Antibody Fv variants against EthD

The target is the ethyl tert-butyl ether degradation protein EthD from Hypocreomycetidae.

Target sequence: MTTTVTVSYESGPKFDIDYYVTKHFAIVEEKWGPLGLLSWEVLQFDEGQQYQVQAILRWKSTEAFEAASANPVTQEVIADVANFTTAKPIFIKGKSAGASSAKL

Starting Fv, with heavy (HC) and light (LC) chains each numbered sequentially: VH: QVQLQQPGAELVKPGASVKLSCKASGYDFDYYFMHWVKQRPGRGLEWIGRIIEAFTVTKYNEKFKSKATLTVDKPSSTAYMQLSSLTSEDSAVYYCARGKNADISSMDYWGQGTTVTVSS VL: QAVVTQESALTTSPGETVTLTCRSSTGAVTTDNGPNWVQEKPDHLFTGLIGGTSNRFPGVPARFSGSLIGNKAALTITGAQTEDEAIYFCALQLGDVAVFGGGTKLTVL

Predicted complex (target, then binder):
Amino acid sequence: MTTTVTVSYESGPKFDIDYYVTKHFAIVEEKWGPLGLLSWEVLQFDEGQQYQVQAILRWKSTEAFEAASANPVTQEVIADVANFTTAKPIFIKGKSAGASSAKL
Amino acid sequence: QVQLQQPGAELVKPGASVKLSCKASGYDFDYYFMHWVKQRPGRGLEWIGRIIEAFTVTKYNEKFKSKATLTVDKPSSTAYMQLSSLTSEDSAVYYCARGKNADISSMDYWGQGTTVTVSS
Amino acid sequence: QAVVTQESALTTSPGETVTLTCRSSTGAVTTDNGPNWVQEKPDHLFTGLIGGTSNRFPGVPARFSGSLIGNKAALTITGAQTEDEAIYFCALQLGDVAVFGGGTKLTVL
Repeated sequence: MTTTVTVSYESGPKFDIDYYVTKHFAIVEEKWGPLGLLSWEVLQFDEGQQYQVQAILRWKSTEAFEAASANPVTQEVIADVANFTTAKPIFIKGKSAGASSAKL
Repeated sequence: QVQLQQPGAELVKPGASVKLSCKASGYDFDYYFMHWVKQRPGRGLEWIGRIIEAFTVTKYNEKFKSKATLTVDKPSSTAYMQLSSLTSEDSAVYYCARGKNADISSMDYWGQGTTVTVSS
Repeated sequence: QAVVTQESALTTSPGETVTLTCRSSTGAVTTDNGPNWVQEKPDHLFTGLIGGTSNRFPGVPARFSGSLIGNKAALTITGAQTEDEAIYFCALQLGDVAVFGGGTKLTVL
């Protein structure tokens, strides 16, 4: 069963979105792709919101995400955060509770 | 200097819960793991579980899965363990220990422990 | 459930070499078990010595060394000192859980 992990960043701190979607996610794909990351999407929210950026990560399973979080290569992903923001990432796990089967 | 600060003692009643703290300093909290260990007099050490601070991912010894809950507060660099439904078997010294790895192979710095006494 | 076994007590003298061992009921100890050695002094003062079989943590005296001997993890103290009198625990990673041995009381006379 696939699982979704959201990664949210609070508004306020500077955030280099171009670095995040290009450089950071190249690292993420290299390190976490082999460990079960299936896909990612980045949302940049409108100004004035509590959060400025959120990544939506799909993993092949909860177990895969938890194993990846424990893998030594994940230190490289964590260390790269300083290159695009001083905001702390907030990780929230979830399972799909519903979705449309067709375009509405 | 790496330090793990724990309160010295907690006196609690049977059936209550207690939340034990472990305040880390001298290193980047998000790059490490926190292990929790129980010591009863004359009974050695039992590994309770560990938490990966960066992701709030836990692993528990099955024996403690219904007893202990591990959490973190990243802004204060503090790890917590809540013990629920306390009995006399929970009277022990509880330690936090830092690890660089998810397993125990790198537990290097230990707190001085919190003595929990469950009084009848 | 897996059991990790250590000598209950050992006695040595200052200047002597002593080896403590750590055995698993599940099979031979390997580097995958990540043997970790911890020293307990009065009052509940725990200090990590060795991790990952042989990796000495910063600040740990060079007389402490870790290895695998036969099917066991080993902690060797080369040139024991009186301040080495303590209880020594090993911990092994056995699957997803860590298991501590019962501890070895080392007396230095």

Nothing here has been measured, and every structure and outcome is a computed prediction.

The first variant, HC D30N/F55I, is far inferior to the starting design by the score. At the start, HC D30 in CDR-H1 forms a salt bridge with target K88, and HC F55 in CDR-H2 lies against target W32, F65, S69, T74, I78 and F91. The variant cannot be placed reliably on the target. Removing the charge or taking the ring out of that largely hydrophobic patch could each be responsible.

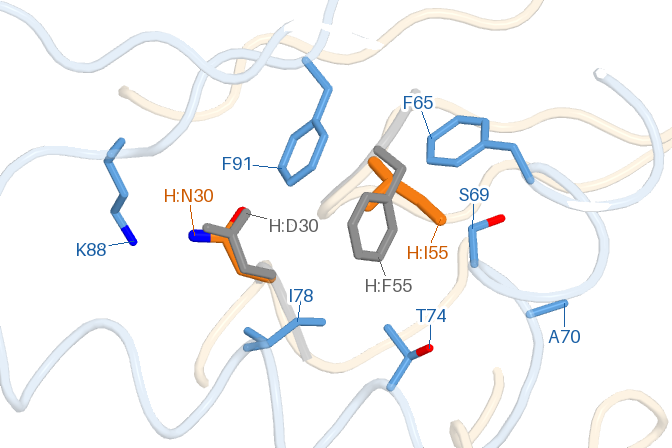
HC D30N/F55I is laid onto the earlier pose near target F65, I78, K88 and F91, with old side chains gray, new ones orange and target residues blue. In every panel, a dashed line is a polar contact in that particular model; some don't hold up in repeat predictions, and the text doesn't count them.

HC I52M/A102F, also made from the starting design, is predicted to diminish binding sharply. HC I52 in CDR-H2 touches target S69 and A70, and HC A102 in CDR-H3 meets that same alanine. No dependable pose emerges, so it is only an inference that a longer methionine or a bulky ring crowds these small helical residues.

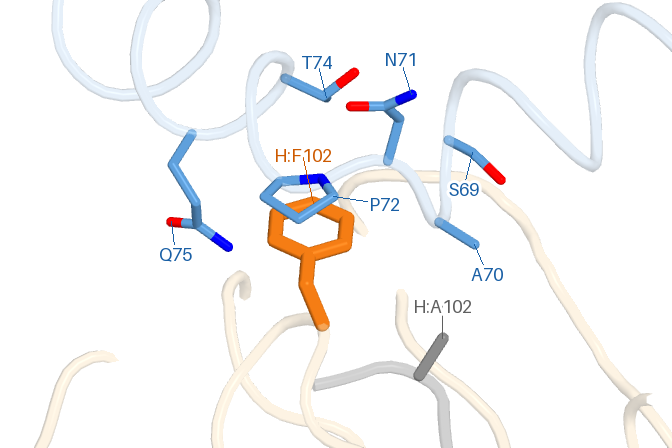
HC A102F is overlaid on the earlier pose beside target S69, A70, P72 and Q75.

With HC Y31D/I52L/A102R, predicted binding is greatly reduced. HC Y31 in CDR-H1 originally rests on target I78 and A79, a nonpolar surface that is unlikely to suit aspartate. The other replacements alter the branching next to target S69 and A70 and put a long, charged side chain where a methyl group met target A70. The pose is uncertain, and the three effects cannot be separated.

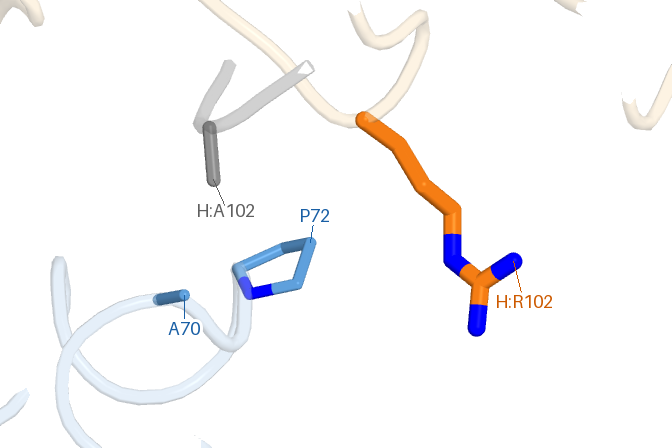
HC A102R is superimposed on the earlier pose with target A70 and P72.

By the score, HC D30L/V57I is far inferior to the start, which remains the running best. Leucine cannot make the salt bridge from HC position 30 to target K88, and isoleucine adds bulk where HC V57 in CDR-H2 meets target F65 and E66. Without a reliable complex, neither can be singled out.

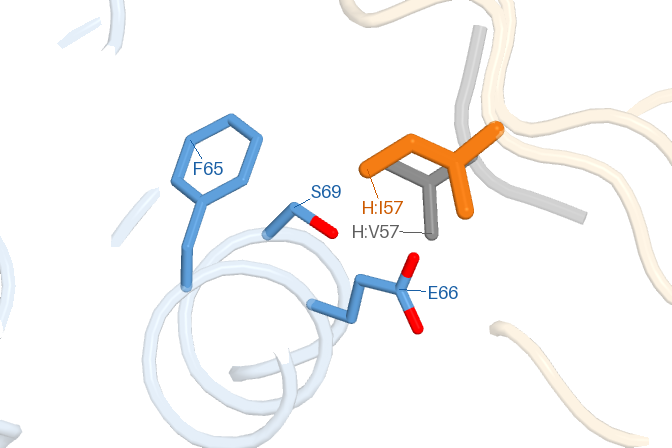
HC V57I is shown with target F65, E66 and S69.

HC D28Y/A102E is predicted to boost binding and becomes the running best. HC D28 in CDR-H1 only grazes target K88, whereas the tyrosine packs against it, as aromatic rings often do along lysine. HC E102 keeps the alanine's contact with target A70. Nearby, HC Y31 leaves target A79, gains target T74 and Q75, and forms a hydrogen bond to the backbone of target S69. The HC D30 salt bridge disappears, so that pairing is dispensable here. The new CDR-H1 contacts may explain the gain, although neither replacement is tested alone.

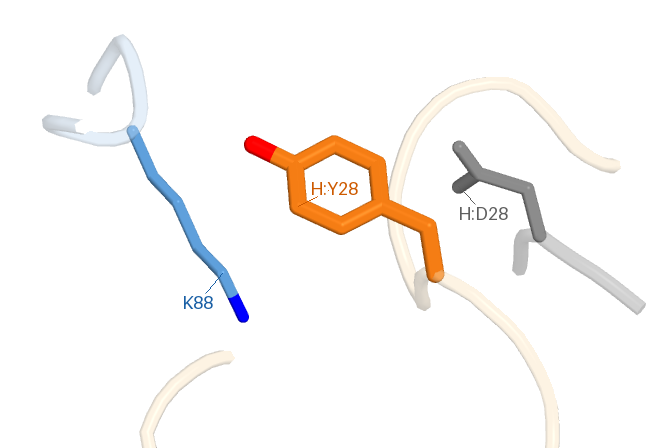
HC D28Y appears beside target K88.

On this new background, HC Y31F/A54R/E102A greatly reduces predicted binding. Phenylalanine lacks the hydroxyl with which HC Y31 can bond to the target S69 backbone. Arginine brings charge and bulk to where HC A54 in CDR-H2 brushes target F91, while HC position 102, next to target A70, returns to alanine. The first two look the likelier causes on chemical grounds, but there is no trustworthy pose to check.

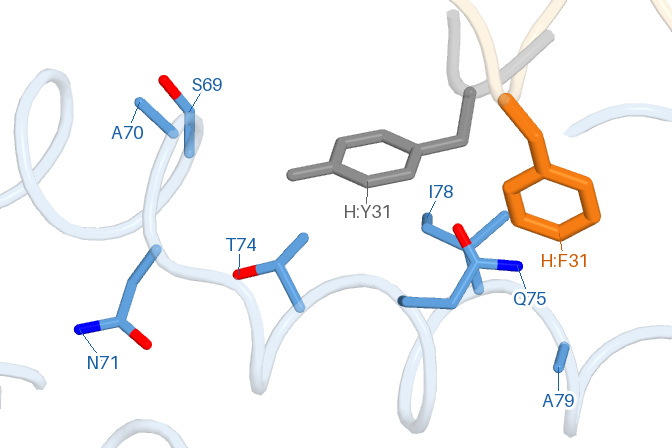
HC Y31F is laid onto the earlier pose among target S69, T74, Q75 and I78.

HC T56I/I104Y is far inferior to the running best by the score. Neither HC position 56 in CDR-H2 nor 104 in CDR-H3 holds a consistent contact with the target, before or after. Even so, HC Y28 loses target K88, and HC Y31 loses both its hydrogen bond to target S69 and its packing with target T74. The damage appears indirect, perhaps arising from a shift in how the loops sit.

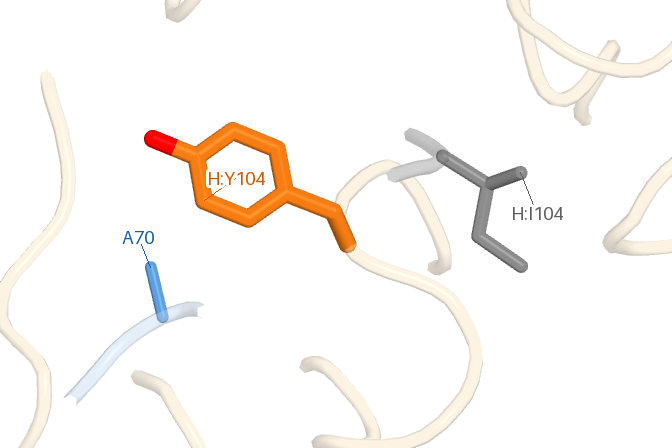
HC I104Y is drawn with target A70.

Predicted binding is steeply reduced for HC F33L/F55P. In the running best, HC F33 in CDR-H1 covers target A70, and HC F55 contacts target F65, S69, T74, I78 and F91. The variant finds no convincing position on the target. It gives up two interface rings, and proline may also distort the CDR-H2 backbone.

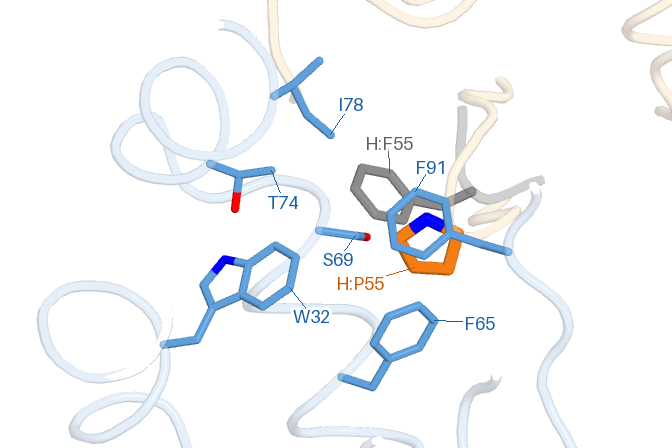
HC F55P is overlaid on the earlier pose near target W32, F65, I78 and F91.

The single replacement HC F55W is predicted to diminish binding severely. The phenylalanine's contacts around target F65, I78 and F91 give way to an unreliable pose, and here the cause is one residue. Being aromatic is evidently not enough, which suggests that the site is too closely fitted for the larger indole.

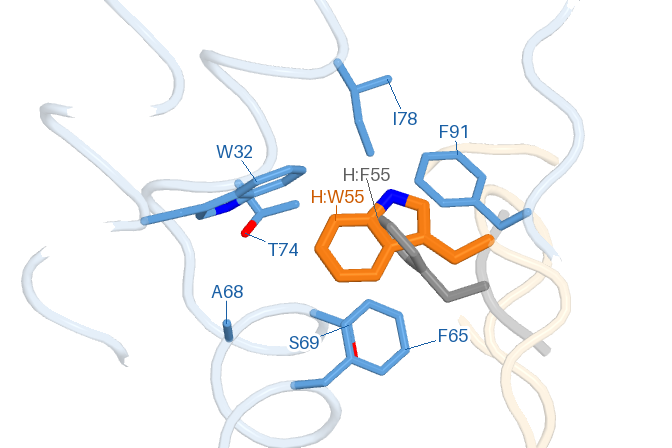
HC F55W is shown among target W32, F65, S69, I78 and F91.

HC I104Y alone is inferior by the score. Neither isoleucine nor tyrosine steadily touches the target, so the contacts do not explain the loss. It is milder than the loss with HC T56I/I104Y, which implies that HC T56I adds to the harm in that pair.

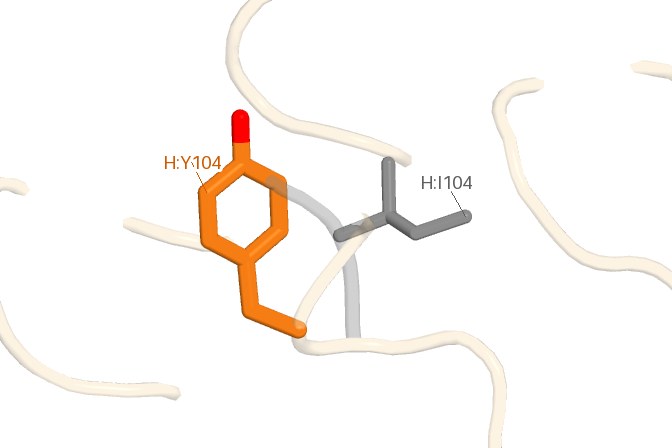
HC I104Y is shown with the old binder laid onto the new pose and no target residue close enough to draw.

Combining HC Y28D/T56I with LC L94Y reduces predicted binding. The restored HC D28 forms a salt bridge with target K88 in place of the tyrosine's packing, HC I56 just reaches target F91, and LC position 94 in CDR-L3 still has no lasting contact. HC V57 gains target F65 and HC N101 gains target Q75, but HC E102 loses target A70. HC Y31 returns to target A79, giving up target T74 and the hydrogen bond to target S69. The new contacts, salt bridge included, seem not to repay those lost.

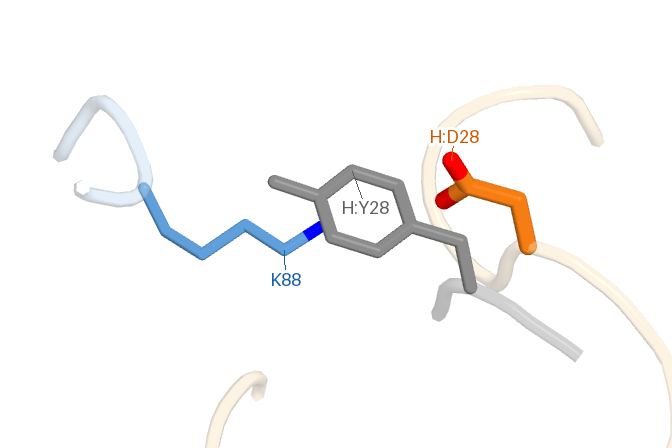
HC Y28D is drawn next to target K88.

For HC Y28M/F33G, the prediction is much diminished binding. Methionine replaces the ring lying on target K88, and glycine removes the side chain covering target A70 and may loosen the backbone. No reliable pose results. Both variants that shrink HC F33 fare badly, though each carries a second replacement.

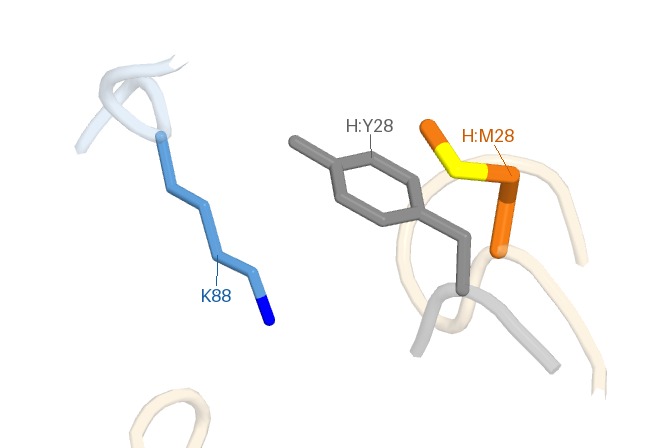
HC Y28M appears with target K88.

HC A54I/I104Y/D108Q is superior by the score, and all three replacements pass into the running best. Where HC A54 scarcely reaches target F91, isoleucine packs against both target I78 and F91, and HC F29 gains a contact with target K88. HC positions 104 and 108 in CDR-H3 have no steady partner on the target in either design. Better filling of the hydrophobic patch is the most plausible reason, especially as HC I104Y alone is unfavorable, but HC A54I is not isolated.

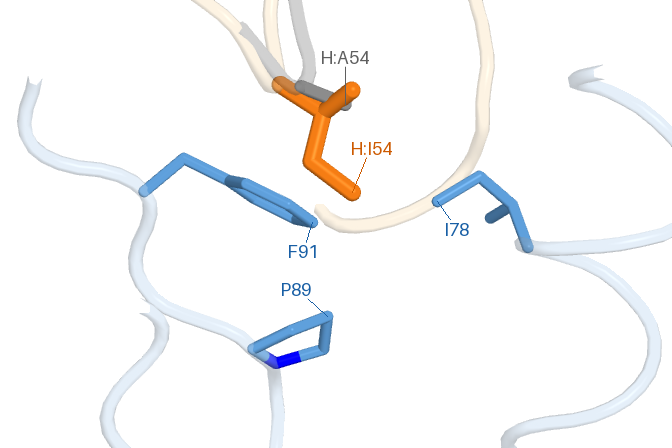
HC A54I is shown beside target I78, P89 and F91.

HC F29W/F55R/E102G is predicted to diminish binding heavily. Beforehand, HC F29 in CDR-H1 lies on target K88, HC F55 occupies the patch around target W32, F65 and F91, and HC E102 skims target P72. The variant has no dependable pose. A charged arginine among those rings is a likely cost, although the other replacements may contribute.

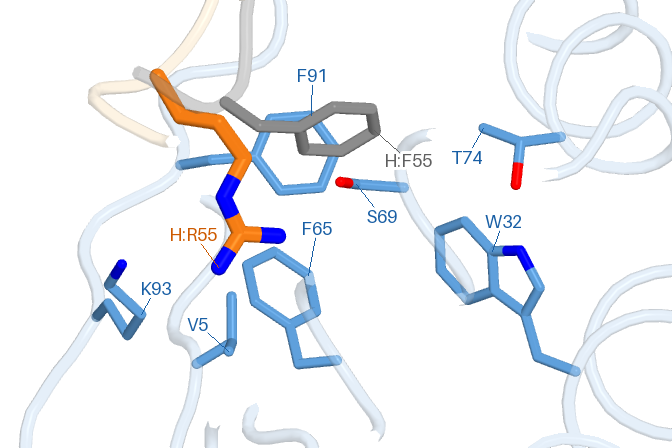
HC F55R is superimposed on the earlier pose with target W32, F65, F91 and K93.

By the score, HC F33W/V57Q/E102F is far inferior to the running best. HC W33 retains the contact with target A70, while HC Q57 keeps target E66, loses target F65 and adds a hydrogen bond to target S69. HC position 102 trades a glancing touch on target P72 for packing with target Q75, and HC F29 gains target V81. These contacts do not readily explain so large a loss, though giving up nonpolar packing on target F65 may play a part.

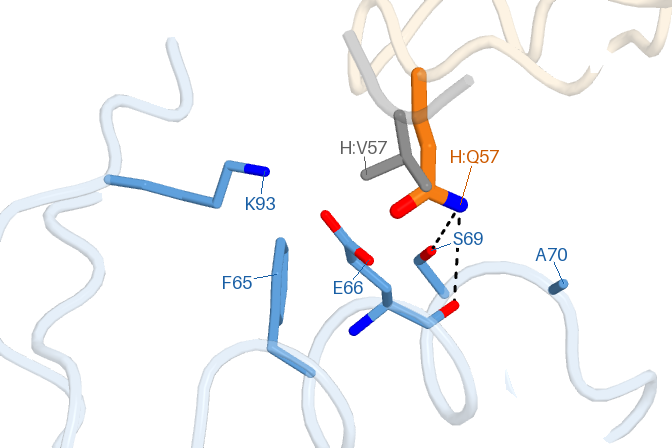
HC V57Q is drawn with target F65, E66, S69, A70 and K93.

With HC F29Y, predicted binding is improved, and the replacement is kept. The phenylalanine packs against target K88, whereas the tyrosine lightly touches target Q75 and A79. The backbone of HC N101 in CDR-H3 also gains a hydrogen bond to target Q75. Since the tyrosine's own contacts are slight, its hydroxyl may help indirectly by changing how the loops settle on the helix.

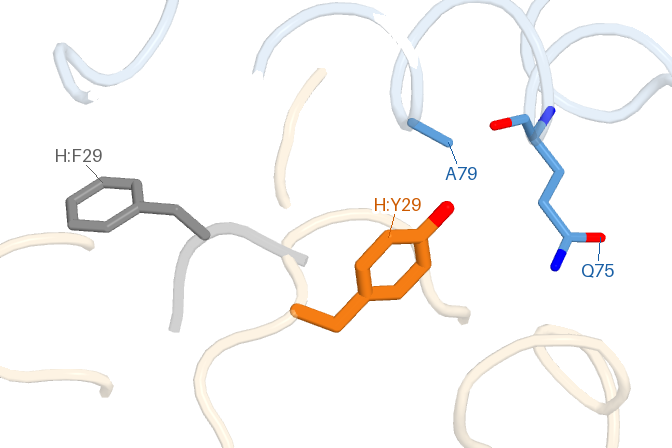
HC F29Y is shown near target Q75 and A79, with the old binder laid onto the new pose.

The best design overall is HC D28Y/F29Y/A54I/A102E/I104Y/D108Q with the LC unchanged. It is far superior to the start by the score, and its interface is predicted with confidence.

Final sequences: VH: QVQLQQPGAELVKPGASVKLSCKASGYYYDYYFMHWVKQRPGRGLEWIGRIIEIFTVTKYNEKFKSKATLTVDKPSSTAYMQLSSLTSEDSAVYYCARGKNEDYSSMQYWGQGTTVTVSS VL: QAVVTQESALTTSPGETVTLTCRSSTGAVTTDNGPNWVQEKPDHLFTGLIGGTSNRFPGVPARFSGSLIGNKAALTITGAQTEDEAIYFCALQLGDVAVFGGGTKLTVL

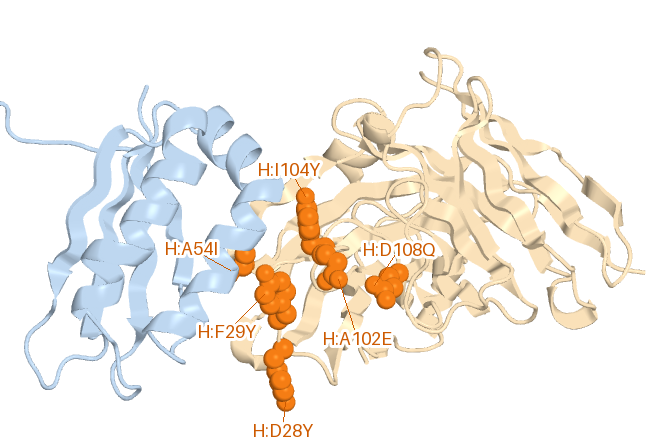
The whole final complex shows the target in pale blue, the binder in pale orange and side chains that differ from the start as orange spheres.

The predictions favor an interface carried by the HC and centered on phenylalanine at HC position 55, against target W32, F65, S69, T74, I78 and F91. Branched nonpolar side chains flank it, with HC I54 on target I78 and F91, HC I52 on target S69 and A70, and HC V57 on target F65 and E66. HC Y31 supplies a ring for target T74, Q75 and I78 and a hydrogen bond to the target S69 backbone, while HC F33 covers target A70. Target Q75 takes a backbone hydrogen bond from HC N101 and, in the final complex, packing from HC Y104. At the edge, tyrosine is favored over phenylalanine at HC position 29, and HC Y28 is favored together with HC E102.

The clearest thing to avoid is replacing HC F55, even with tryptophan. The predictions also disfavor variants that change HC Y31, F33, I52 or V57, put arginine at HC position 54 or introduce HC T56I, although those replacements all come in combinations. The same caution applies to replacing HC D30, which stays in the best design without its salt bridge. An added salt bridge or hydrogen bond does not by itself signal better predicted binding, so any new contact should be weighed against its effect on the nonpolar packing and the HC Y31 hydrogen bond.